A binder for this site has to cover a greasy stretch of helix while accommodating the lysines and arginines in and around it. Burying a nonpolar surface can pay well, but stranding a charge away from water is costly. The target is a group 2 family glycosyltransferase from Bacteroidales, possibly a single domain of it, and the binder is a 67-residue minibinder. All the structures and binding effects described here are computed, and none has been measured.

Target sequence: MKIVDCPKVTVVIATFNVGRTISSAIESLINQTYPNWECLVIDGGSKDNTIDILKLYKQKESRVDFISEPDNGIYDAFNKGWKKAKGEWILYLGADDFLFPSGIAELMKHSDEADVIYGDCELRFGHSSKIRGNLPITCIKYRLPACHQSFVMKRSVIERLGGFRLQYKVYGDFDLIQRAYIADFNFKETKSVISSFFVGGVSSDNISAEFERCRVMKANKSMTLPELLIIKNICLKMALKLWHIFK

Starting binder: SFFEEYFTDEFDEDLSDELEEYVDPDELSEKDKDFIARTLFLMLVAILGGDYSEEDFEEFKRKLFKR

Here is the predicted structure of the unmutated complex.
């Protein structure tokens, strides 16, 4: 298949002091079977060796570029990313995550029939892992149906929606994709495993994030009484914190 | 009651899916599963109210871990 028949995908990676993991994320892009990609790294002013690593990749791989400047959080970096992207499609990859070799190709099989495409992801729990199957897009009313790294979205859709809202610190991706659904853009899911996500431990700021999730659902009017959902999730996070203490 | 309406398939699936973002259920011992499920169940009972049985708890635990 000629590269001209493959729409260009910009993979955006937001970085801040990620010298330990960024090489693996970028190498996963170099190993993609899909040929027409670029990687744009939006660095928030890293102080570790992150920039040194990015300079090396820019020199050795022409599809990788970066900018480095202070930002106002991950969604500020994500907005810089889609605005500077040359691709018709945007995929956001975490600096400590990776894509499987066929990940972009599997998503892009559906590029002529959808505006937003998503697949499955692997969740890594230290020494174990599990495939997380995606959910129907109707679940977007209350949660993302897949890991954000397993989504690809037309740049024009992001632009029309005004990008990520910076009042959100955790659920800006949920907000954007929910707004895309409400605006009646076309969604397509695939059963292919796209990305691998490292699961961190439970943290104390998880509870404040649930209040943000509630604010997203209220602002977009996506669900009646989102408070009941948030109560259950807060209780789960508290139960997991107690388990970690007493395990 | 809110408690019965609250435990619909939609909400049970969301809770199970949320759990899987933090732990691999297949790596949990039965003691771990019981602790997590019991702690969560009792918090929800305390907040939402209602009568419960050990059979209700076992069904809740089964749904939480998709077993």
């Amino acid at each position: 298949m000629k590269i001209v028949d493959c729409p260009k995908v910009t993979v955006v990676i937001a970085t801040f002091n990620v010298g330990r993991t960024i090489s693996s994320a970028i190498e996963s892009l170099i190993n993609q079977t899909y040929p027409n990609w670029e990687c744009l790294v939006i660095d928030g002013g890293s102080k570790d060796n992150t920039i040194d690593i990015l300079k090396l990749y820019k020199q050795k791989e022409s599809r990788v570029d970066f900018i480095s400047e202070p930002d106002n959080g991950i969604y500020d970096a994500f907005n810089k990313g889609w605005k500077k992207a040359k691709g018709e499609w945007i995929l956001y990859l975490g600096a400590d995550d990776f894509l499987f070799p066929s990940g972009i190709a599997e998503l892009m099989k559906h590029s002529d029939e959808a505006d937003v495409i998503y697949g499955d992801c692997e969740l890594r729990f230290g020494h174990s892992s599990k495939i997380r199957g995606n959910l129907p897009i109707t679940c977007i009313k209350y949660r993302l149906p897949a890991c954000h790294q397993s989504f690809v979205m037309k740049r024009s859709v992001i632009e029309r929606l005004g990008g990520f809202r910076l009042q959100y610190k955790v659920y800006g991706d949920f907000d954007l994709i929910q707004r895309a659904y409400i605006a009646d853009f076309n969604f397509k899911e695939t059963k292919s495993v796209i990305s691998s996500f490292f699961v961190g431990g439970v943290s104390s700021d998880n509870i404040s994030a649930e209040f943000e999730r509630c604010r997203v659902m209220k602002a977009n009017k996506s669900m009646t009484l989102p408070e009941l959902l948030i109560i259950k999730n807060i209780c789960l996070k508290m139960a997991l914190k107690l388990w970690h203490i007493f395990k | 009651s809110f408690f019965e309406e609250y435990f619909t398939d939609e909400f049970d699936e969301d809770l199970s899916d949320e759990l899987e973002e933090y732990v691999d259920p297949d790596e949990l011992s039965e003691k771990d599963k019981d602790f997590i499920a019991r702690t969560l169940f009792l918090m929800l009972v305390a907040i939402l109210g209602g009568d419960y049985s050990e059979e209700d708890f076992e069904e809740f635990k089964r749904k939480l871990f998709k077993r």

Each candidate makes replacements in the best design so far, initially the starting binder, and is compared with it.

What does p.Leu15Tyr do in the binder's first helix, where leucine rests against target Lys232 and Leu236? It is predicted to diminish binding sharply and is not kept. No reliable bound arrangement emerges, so one can only infer that the larger, hydroxyl-bearing ring fits poorly.

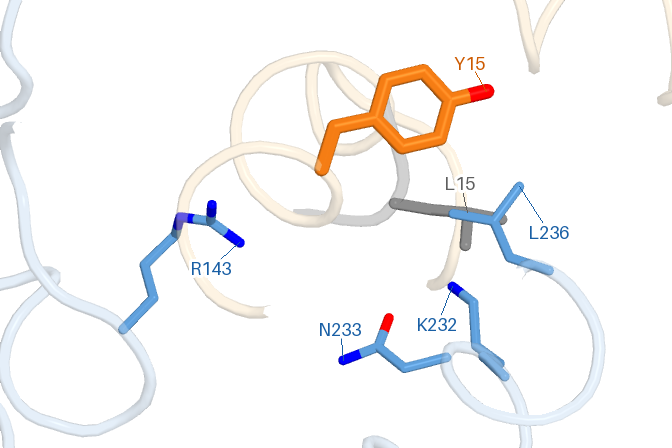
Replacement p.Leu15Tyr is overlaid on the earlier pose near target Lys232 and Leu236, with the old side chain gray, the new one orange and target residues blue. Each close-up shows one of several predicted models, with close polar atoms joined by dashes; the discussion ignores those that don't recur across predictions.

One turn along, binder Leu19 lies against target Leu236 and Leu240; how does p.Leu19Arg fare? Predicted binding is greatly diminished, and leucine stays. The model cannot place this candidate with confidence, plausibly because a charge now faces two nonpolar side chains.

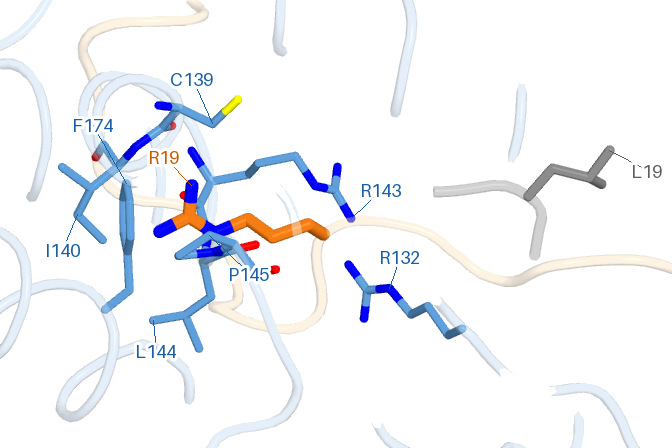
Replacement p.Leu19Arg is overlaid on the earlier pose, with target Arg132, Arg143 and Leu144 drawn.

What follows from p.Leu15Asn, at the binder leucine touching target Lys232 and Leu236? This too is predicted to diminish binding severely and is dropped. The bound position is again uncertain. Asparagine is close to leucine in size, so this result and tyrosine's suggest a need for nonpolar packing.

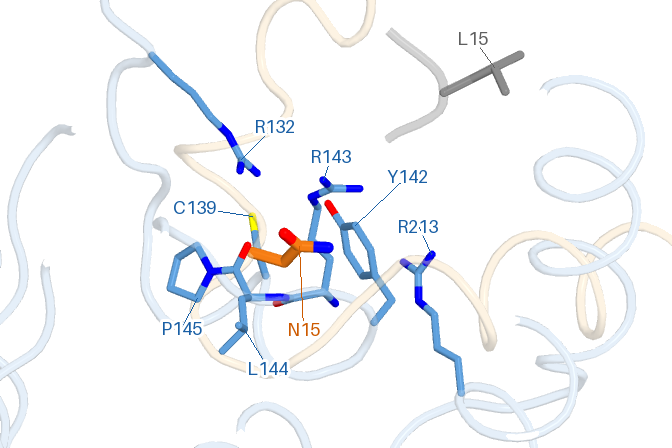
Replacement p.Leu15Asn is overlaid on the earlier pose, with target Tyr142, Arg143 and Arg213 drawn.

In the loop between the binder's helices, Leu28 leans on target Trp243, so what comes of p.Leu28Gln? The candidate is discarded, as it is predicted to diminish binding steeply. No dependable complex is modelled, and a polar amide probably makes a poor cover for the tryptophan ring.

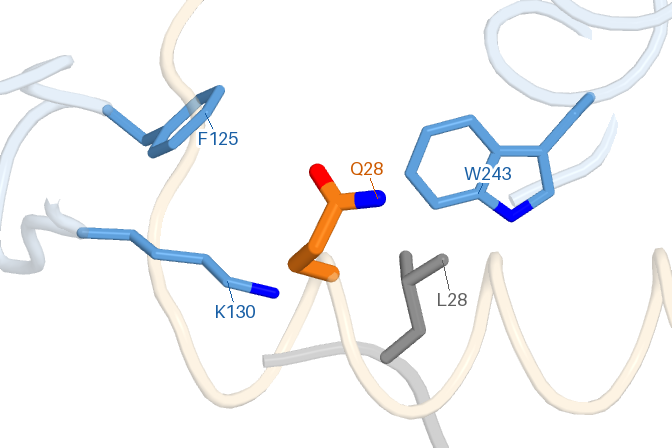
Replacement p.Leu28Gln is overlaid on the earlier pose near target Phe125, Lys130 and Trp243.

How does p.Leu19Asp affect the binder position facing target Leu236 and Leu240? It is predicted to diminish binding by a wide margin, so leucine remains. The binder again finds no convincing placement. Both charges fare badly here, which points to a need for a hydrophobic side chain.

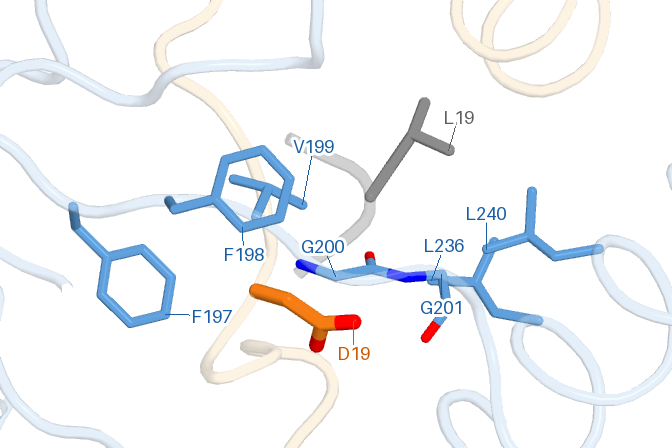
Replacement p.Leu19Asp is overlaid on the earlier pose, with target Val199, Leu236 and Leu240 drawn.

Binder Tyr22 ends the first helix against target Val202, Lys237 and Leu240; what happens with p.Tyr22Leu? It is predicted to boost binding and becomes the best design so far. Leucine keeps Lys237 and Leu240 but gives up Val202. Binder Asp14 gains a hydrogen bond to target Asn233, while binder Val23 leaves target Trp243. The smaller side chain may let the helix settle more comfortably.

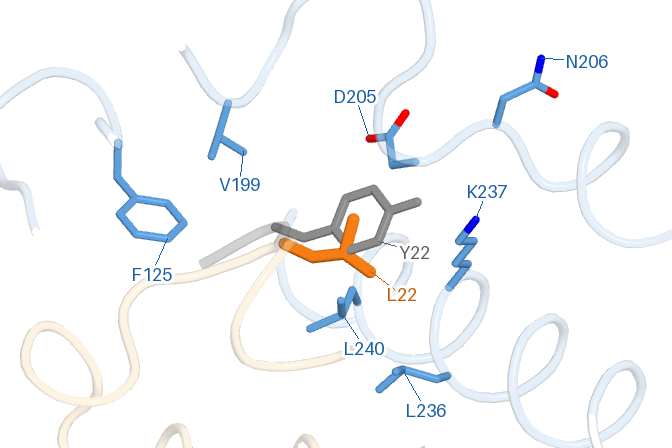
Replacement p.Tyr22Leu is shown with target Leu236, Lys237 and Leu240.

What is the effect of p.Glu20Ala, given the first-helix glutamate's salt bridge with target Lys130? Predicted binding is essentially unchanged, and the replacement is not adopted. Alanine only grazes target Leu123, Phe125 and Lys130, so the bridge apparently contributes little, as is common for ion pairs exposed to water.

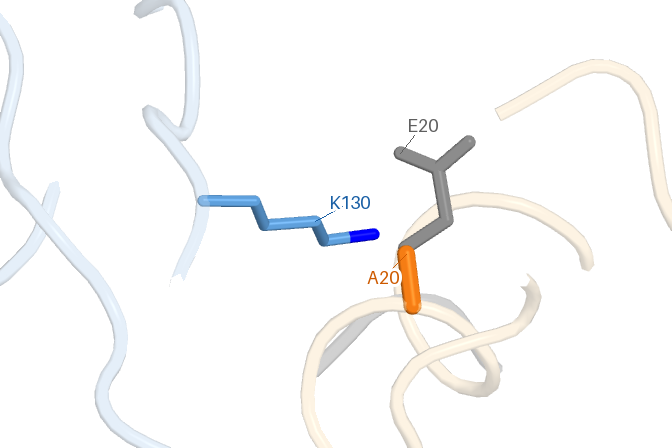
Replacement p.Glu20Ala is shown with target Lys130.

In the binder's second helix, Leu48 just brushes target Leu228; what does p.Leu48Phe bring? A boost in binding is predicted, and it is carried forward. The ring sits against target Leu228 and Ile231, and binder Phe7 now reaches Leu228 too. The larger side chain likely covers nonpolar surface that leucine left open.

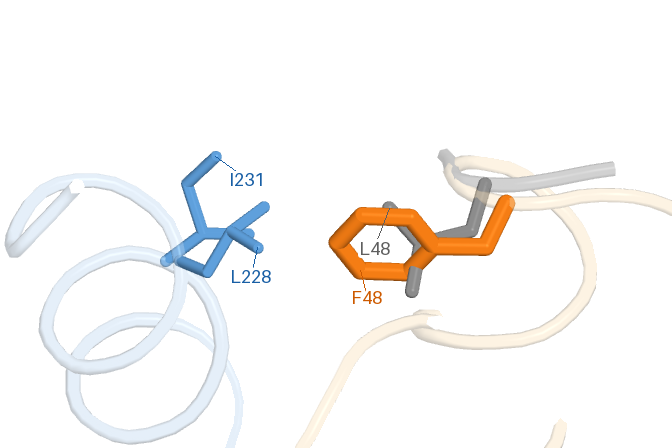
Replacement p.Leu48Phe is shown with target Leu228 and Ile231.

How does p.Pro25Gly play out, when this binder loop proline scarcely meets target Lys130? It is predicted to diminish binding heavily and is set aside. Glycine lightly touches target Phe125 and Lys130, while binder Asp24 loses a hydrogen bond to target Ser128 and binder Phe7 leaves target Leu228. Proline restricts the backbone and glycine frees it, so the loop may depend on stiffness.

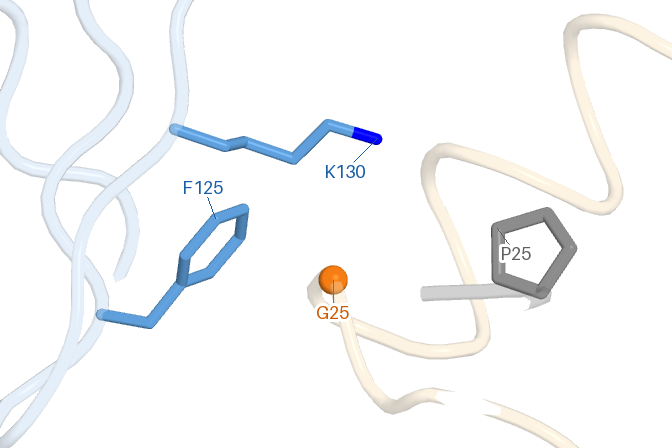
Replacement p.Pro25Gly is shown near target Phe125 and Lys130, with the old binder overlaid on the new pose.

What about p.Phe11Trp/p.Leu15Phe/p.Asp24Glu/p.Glu27Thr? Binder Phe11 touches target Met223, Leu228, Leu229 and Lys232, and Leu15 touches Lys232 and Leu236. In the binder's loop, Asp24 meets target Phe125 and Ser128, and Glu27 meets Ser128. The set is predicted to diminish binding greatly and is not retained. Trp11 loses Leu229 and a backbone hydrogen bond to Lys232, and Thr27 has no stable partner, although Phe15 and Glu24 keep their predecessors' contacts. The larger rings may crowd the helix, but no single replacement can be blamed.

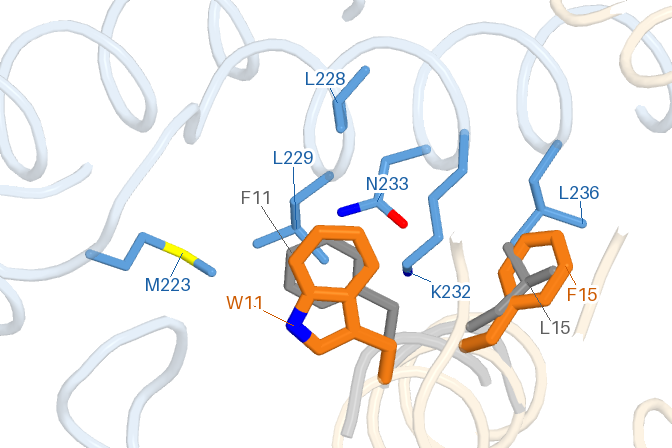
Replacements p.Phe11Trp/p.Leu15Phe are shown with target Met223, Leu229, Lys232 and Leu236.

Glu21, in the binder's first helix, forms salt bridges with target Arg132 and Arg143; what does p.Glu21Ser do? It is predicted to diminish binding, so glutamate stays. Serine makes only glancing contacts, and binder Glu18 loses its bridge to target Arg213. A short, neutral side chain presumably cannot offset the arginines' charge.

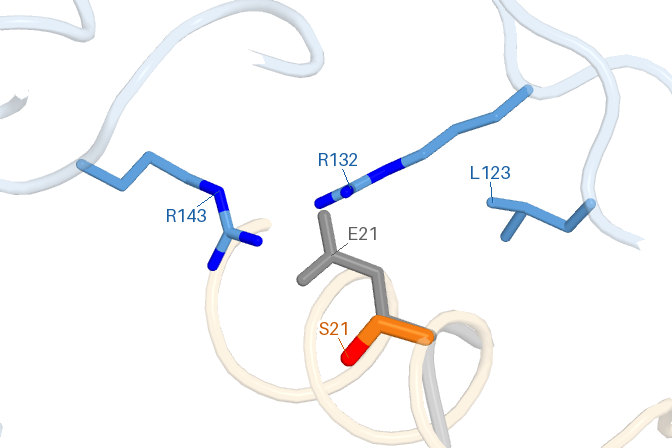
Replacement p.Glu21Ser is shown with target Leu123, Arg132 and Arg143.

And p.Glu21Arg, at the same partner of target Arg132 and Arg143? Binding is again predicted to diminish, and the candidate is passed over. Arginine lies against Arg132, bringing positive charges together, and the bridge from binder Glu18 to target Arg213 disappears. Since serine fares similarly, the missing negative charge may matter more than repulsion.

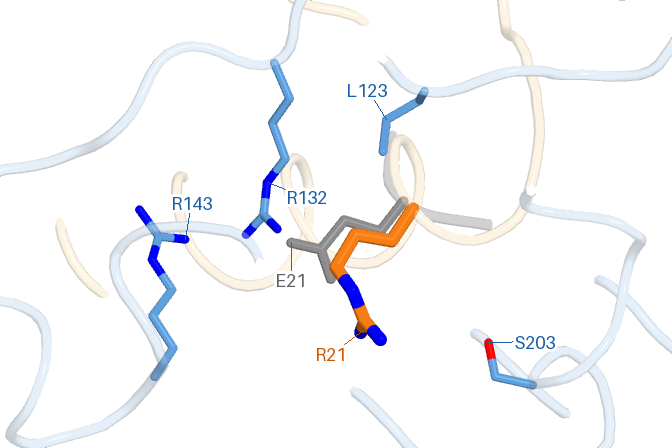
Replacement p.Glu21Arg is shown with target Leu123, Arg132 and Arg143.

What results from p.Asp9Glu/p.Glu13Lys/p.Glu20Ala/p.Thr39Met? Binder Asp9 and Glu13 have no lasting target contact, Glu20 pairs with target Lys130, and Thr39 in the second helix touches target Ala239. Together they are predicted to boost binding, and all four enter the best design so far. Met39 reaches target Leu242 as well as Ala239, and binder Met43 gains Ala239, though binder Glu10 and Asp14 lose some contacts. Glu9 stays clear of the target, and Lys13 and Ala20 only skim it. Methionine's longer nonpolar reach is a plausible cause, but it is not tested alone.

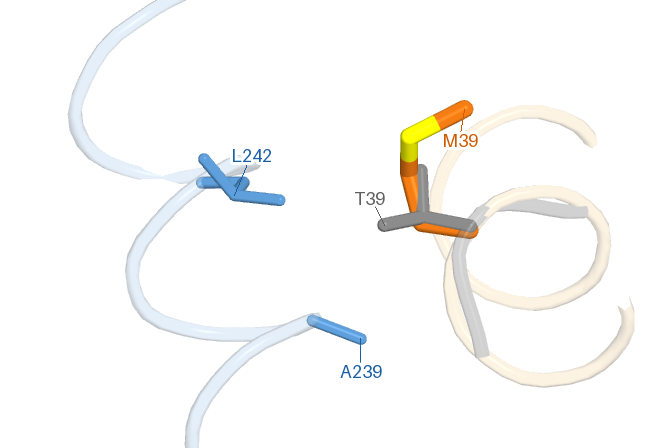
Replacement p.Thr39Met is shown with target Ala239 and Leu242.

Binder Val45, in the second helix, makes no persistent target contact; how does p.Val45Ser turn out? It leaves predicted binding about level, and valine is kept. Serine finds no partner either, consistent with a position outside the interface.

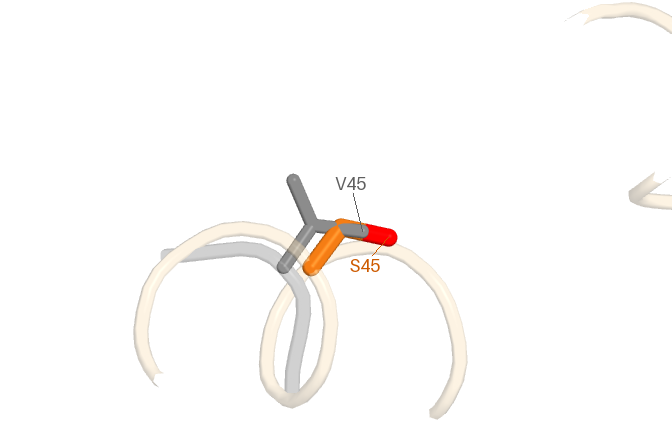
Replacement p.Val45Ser is shown with no target residue close enough to draw.

How does p.Phe11Leu/p.Glu18Gln/p.Ala20Tyr/p.Phe35Leu compare? Binder Phe11 rests on target Lys232, Glu18 bridges to Arg143 and Arg213, and Ala20 grazes Leu123 and Phe125. In the second helix, Phe35 covers target Leu242, Trp243 and Phe246. The combination is predicted to diminish binding drastically and goes no further. Leu11 picks up Met223 and Leu229, and Tyr20 meets Lys130, but Gln18 forms no salt bridges and Leu35 hardly reaches Trp243. Lost charge pairing and lost aromatic packing could both contribute.

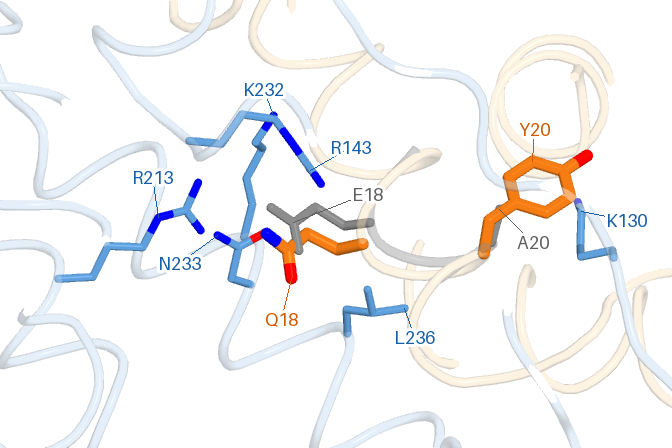
Replacements p.Glu18Gln/p.Ala20Tyr are shown with target Lys130, Arg143, Arg213 and Asn233.

Binder Glu21 now touches target Leu123 while bridging to Arg132 and Arg143, so what does p.Glu21Gln do? It is predicted to diminish binding sharply, and glutamate is retained. Glutamine hydrogen-bonds to Arg132 but forms no salt bridge, suggesting that shape cannot stand in for charge. The contacts do not explain why this drop exceeds those with serine and arginine.

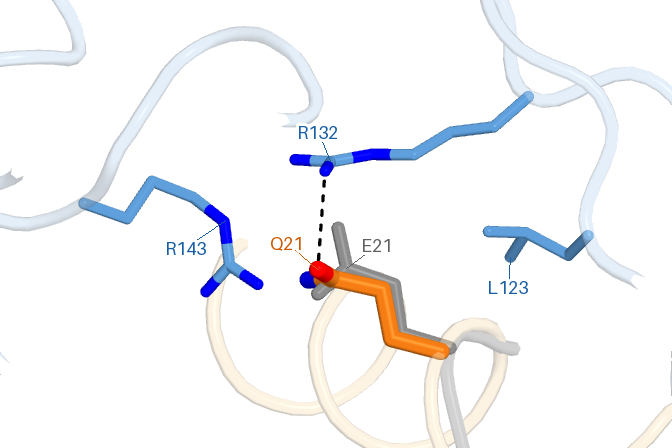
Replacement p.Glu21Gln is shown with target Leu123, Arg132 and Arg143.

What does p.Glu21Ser do in this newer background, where glutamate still pairs with target Arg132 and Arg143? Once more it is predicted to diminish binding and is not kept. Serine only brushes the arginines, and a bridge regained between binder Asp14 and target Arg213 apparently does not compensate.

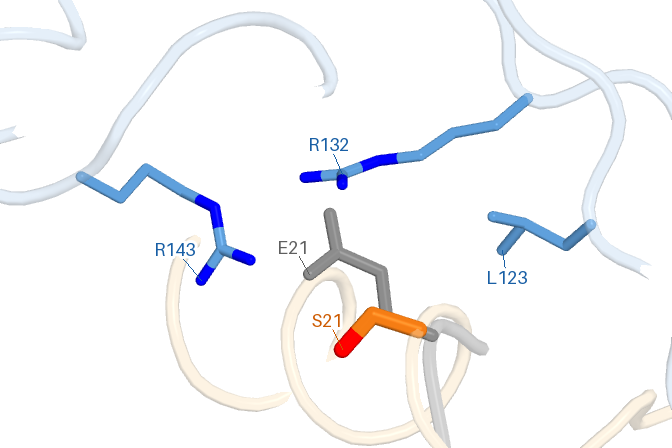
Replacement p.Glu21Ser is shown in the newer background with target Leu123, Arg132 and Arg143.

The best design overall carries p.Asp9Glu/p.Glu13Lys/p.Glu20Ala/p.Tyr22Leu/p.Thr39Met/p.Leu48Phe. It has a confidently modelled interface and is predicted to bind far better than the starting binder.

Final binder: SFFEEYFTEEFDKDLSDELAELVDPDELSEKDKDFIARMLFLMLVAIFGGDYSEEDFEEFKRKLFKR

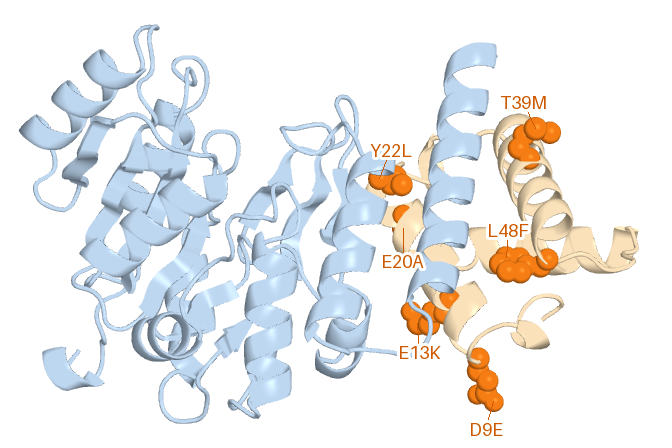
The whole final complex shows the target in pale blue and the binder in pale orange, with side chains that differ from the start as orange spheres.

The predictions favor a binder that covers the target's helical face from Leu228 to Phe246 with nonpolar side chains. Leucine suits binder positions 15, 19 and 22 along target Lys232, Leu236, Lys237 and Leu240, and position 28 against target Trp243. Phenylalanine suits position 48 beside target Leu228 and Ile231. Binder Phe35 and Met39 extend the cover to target Leu242, although neither is tested alone.

Beside that face, the predictions favor acidic partners for the target's arginines, most clearly binder Glu21 for Arg132 and Arg143, with Asp14 and Glu18 also forming salt bridges. Binder positions 20 and 45 tolerate the small side chains tried. They disfavor polar or charged residues in place of binder Leu15, Leu19 or Leu28, glycine in place of Pro25, and loss of the negative charge at position 21.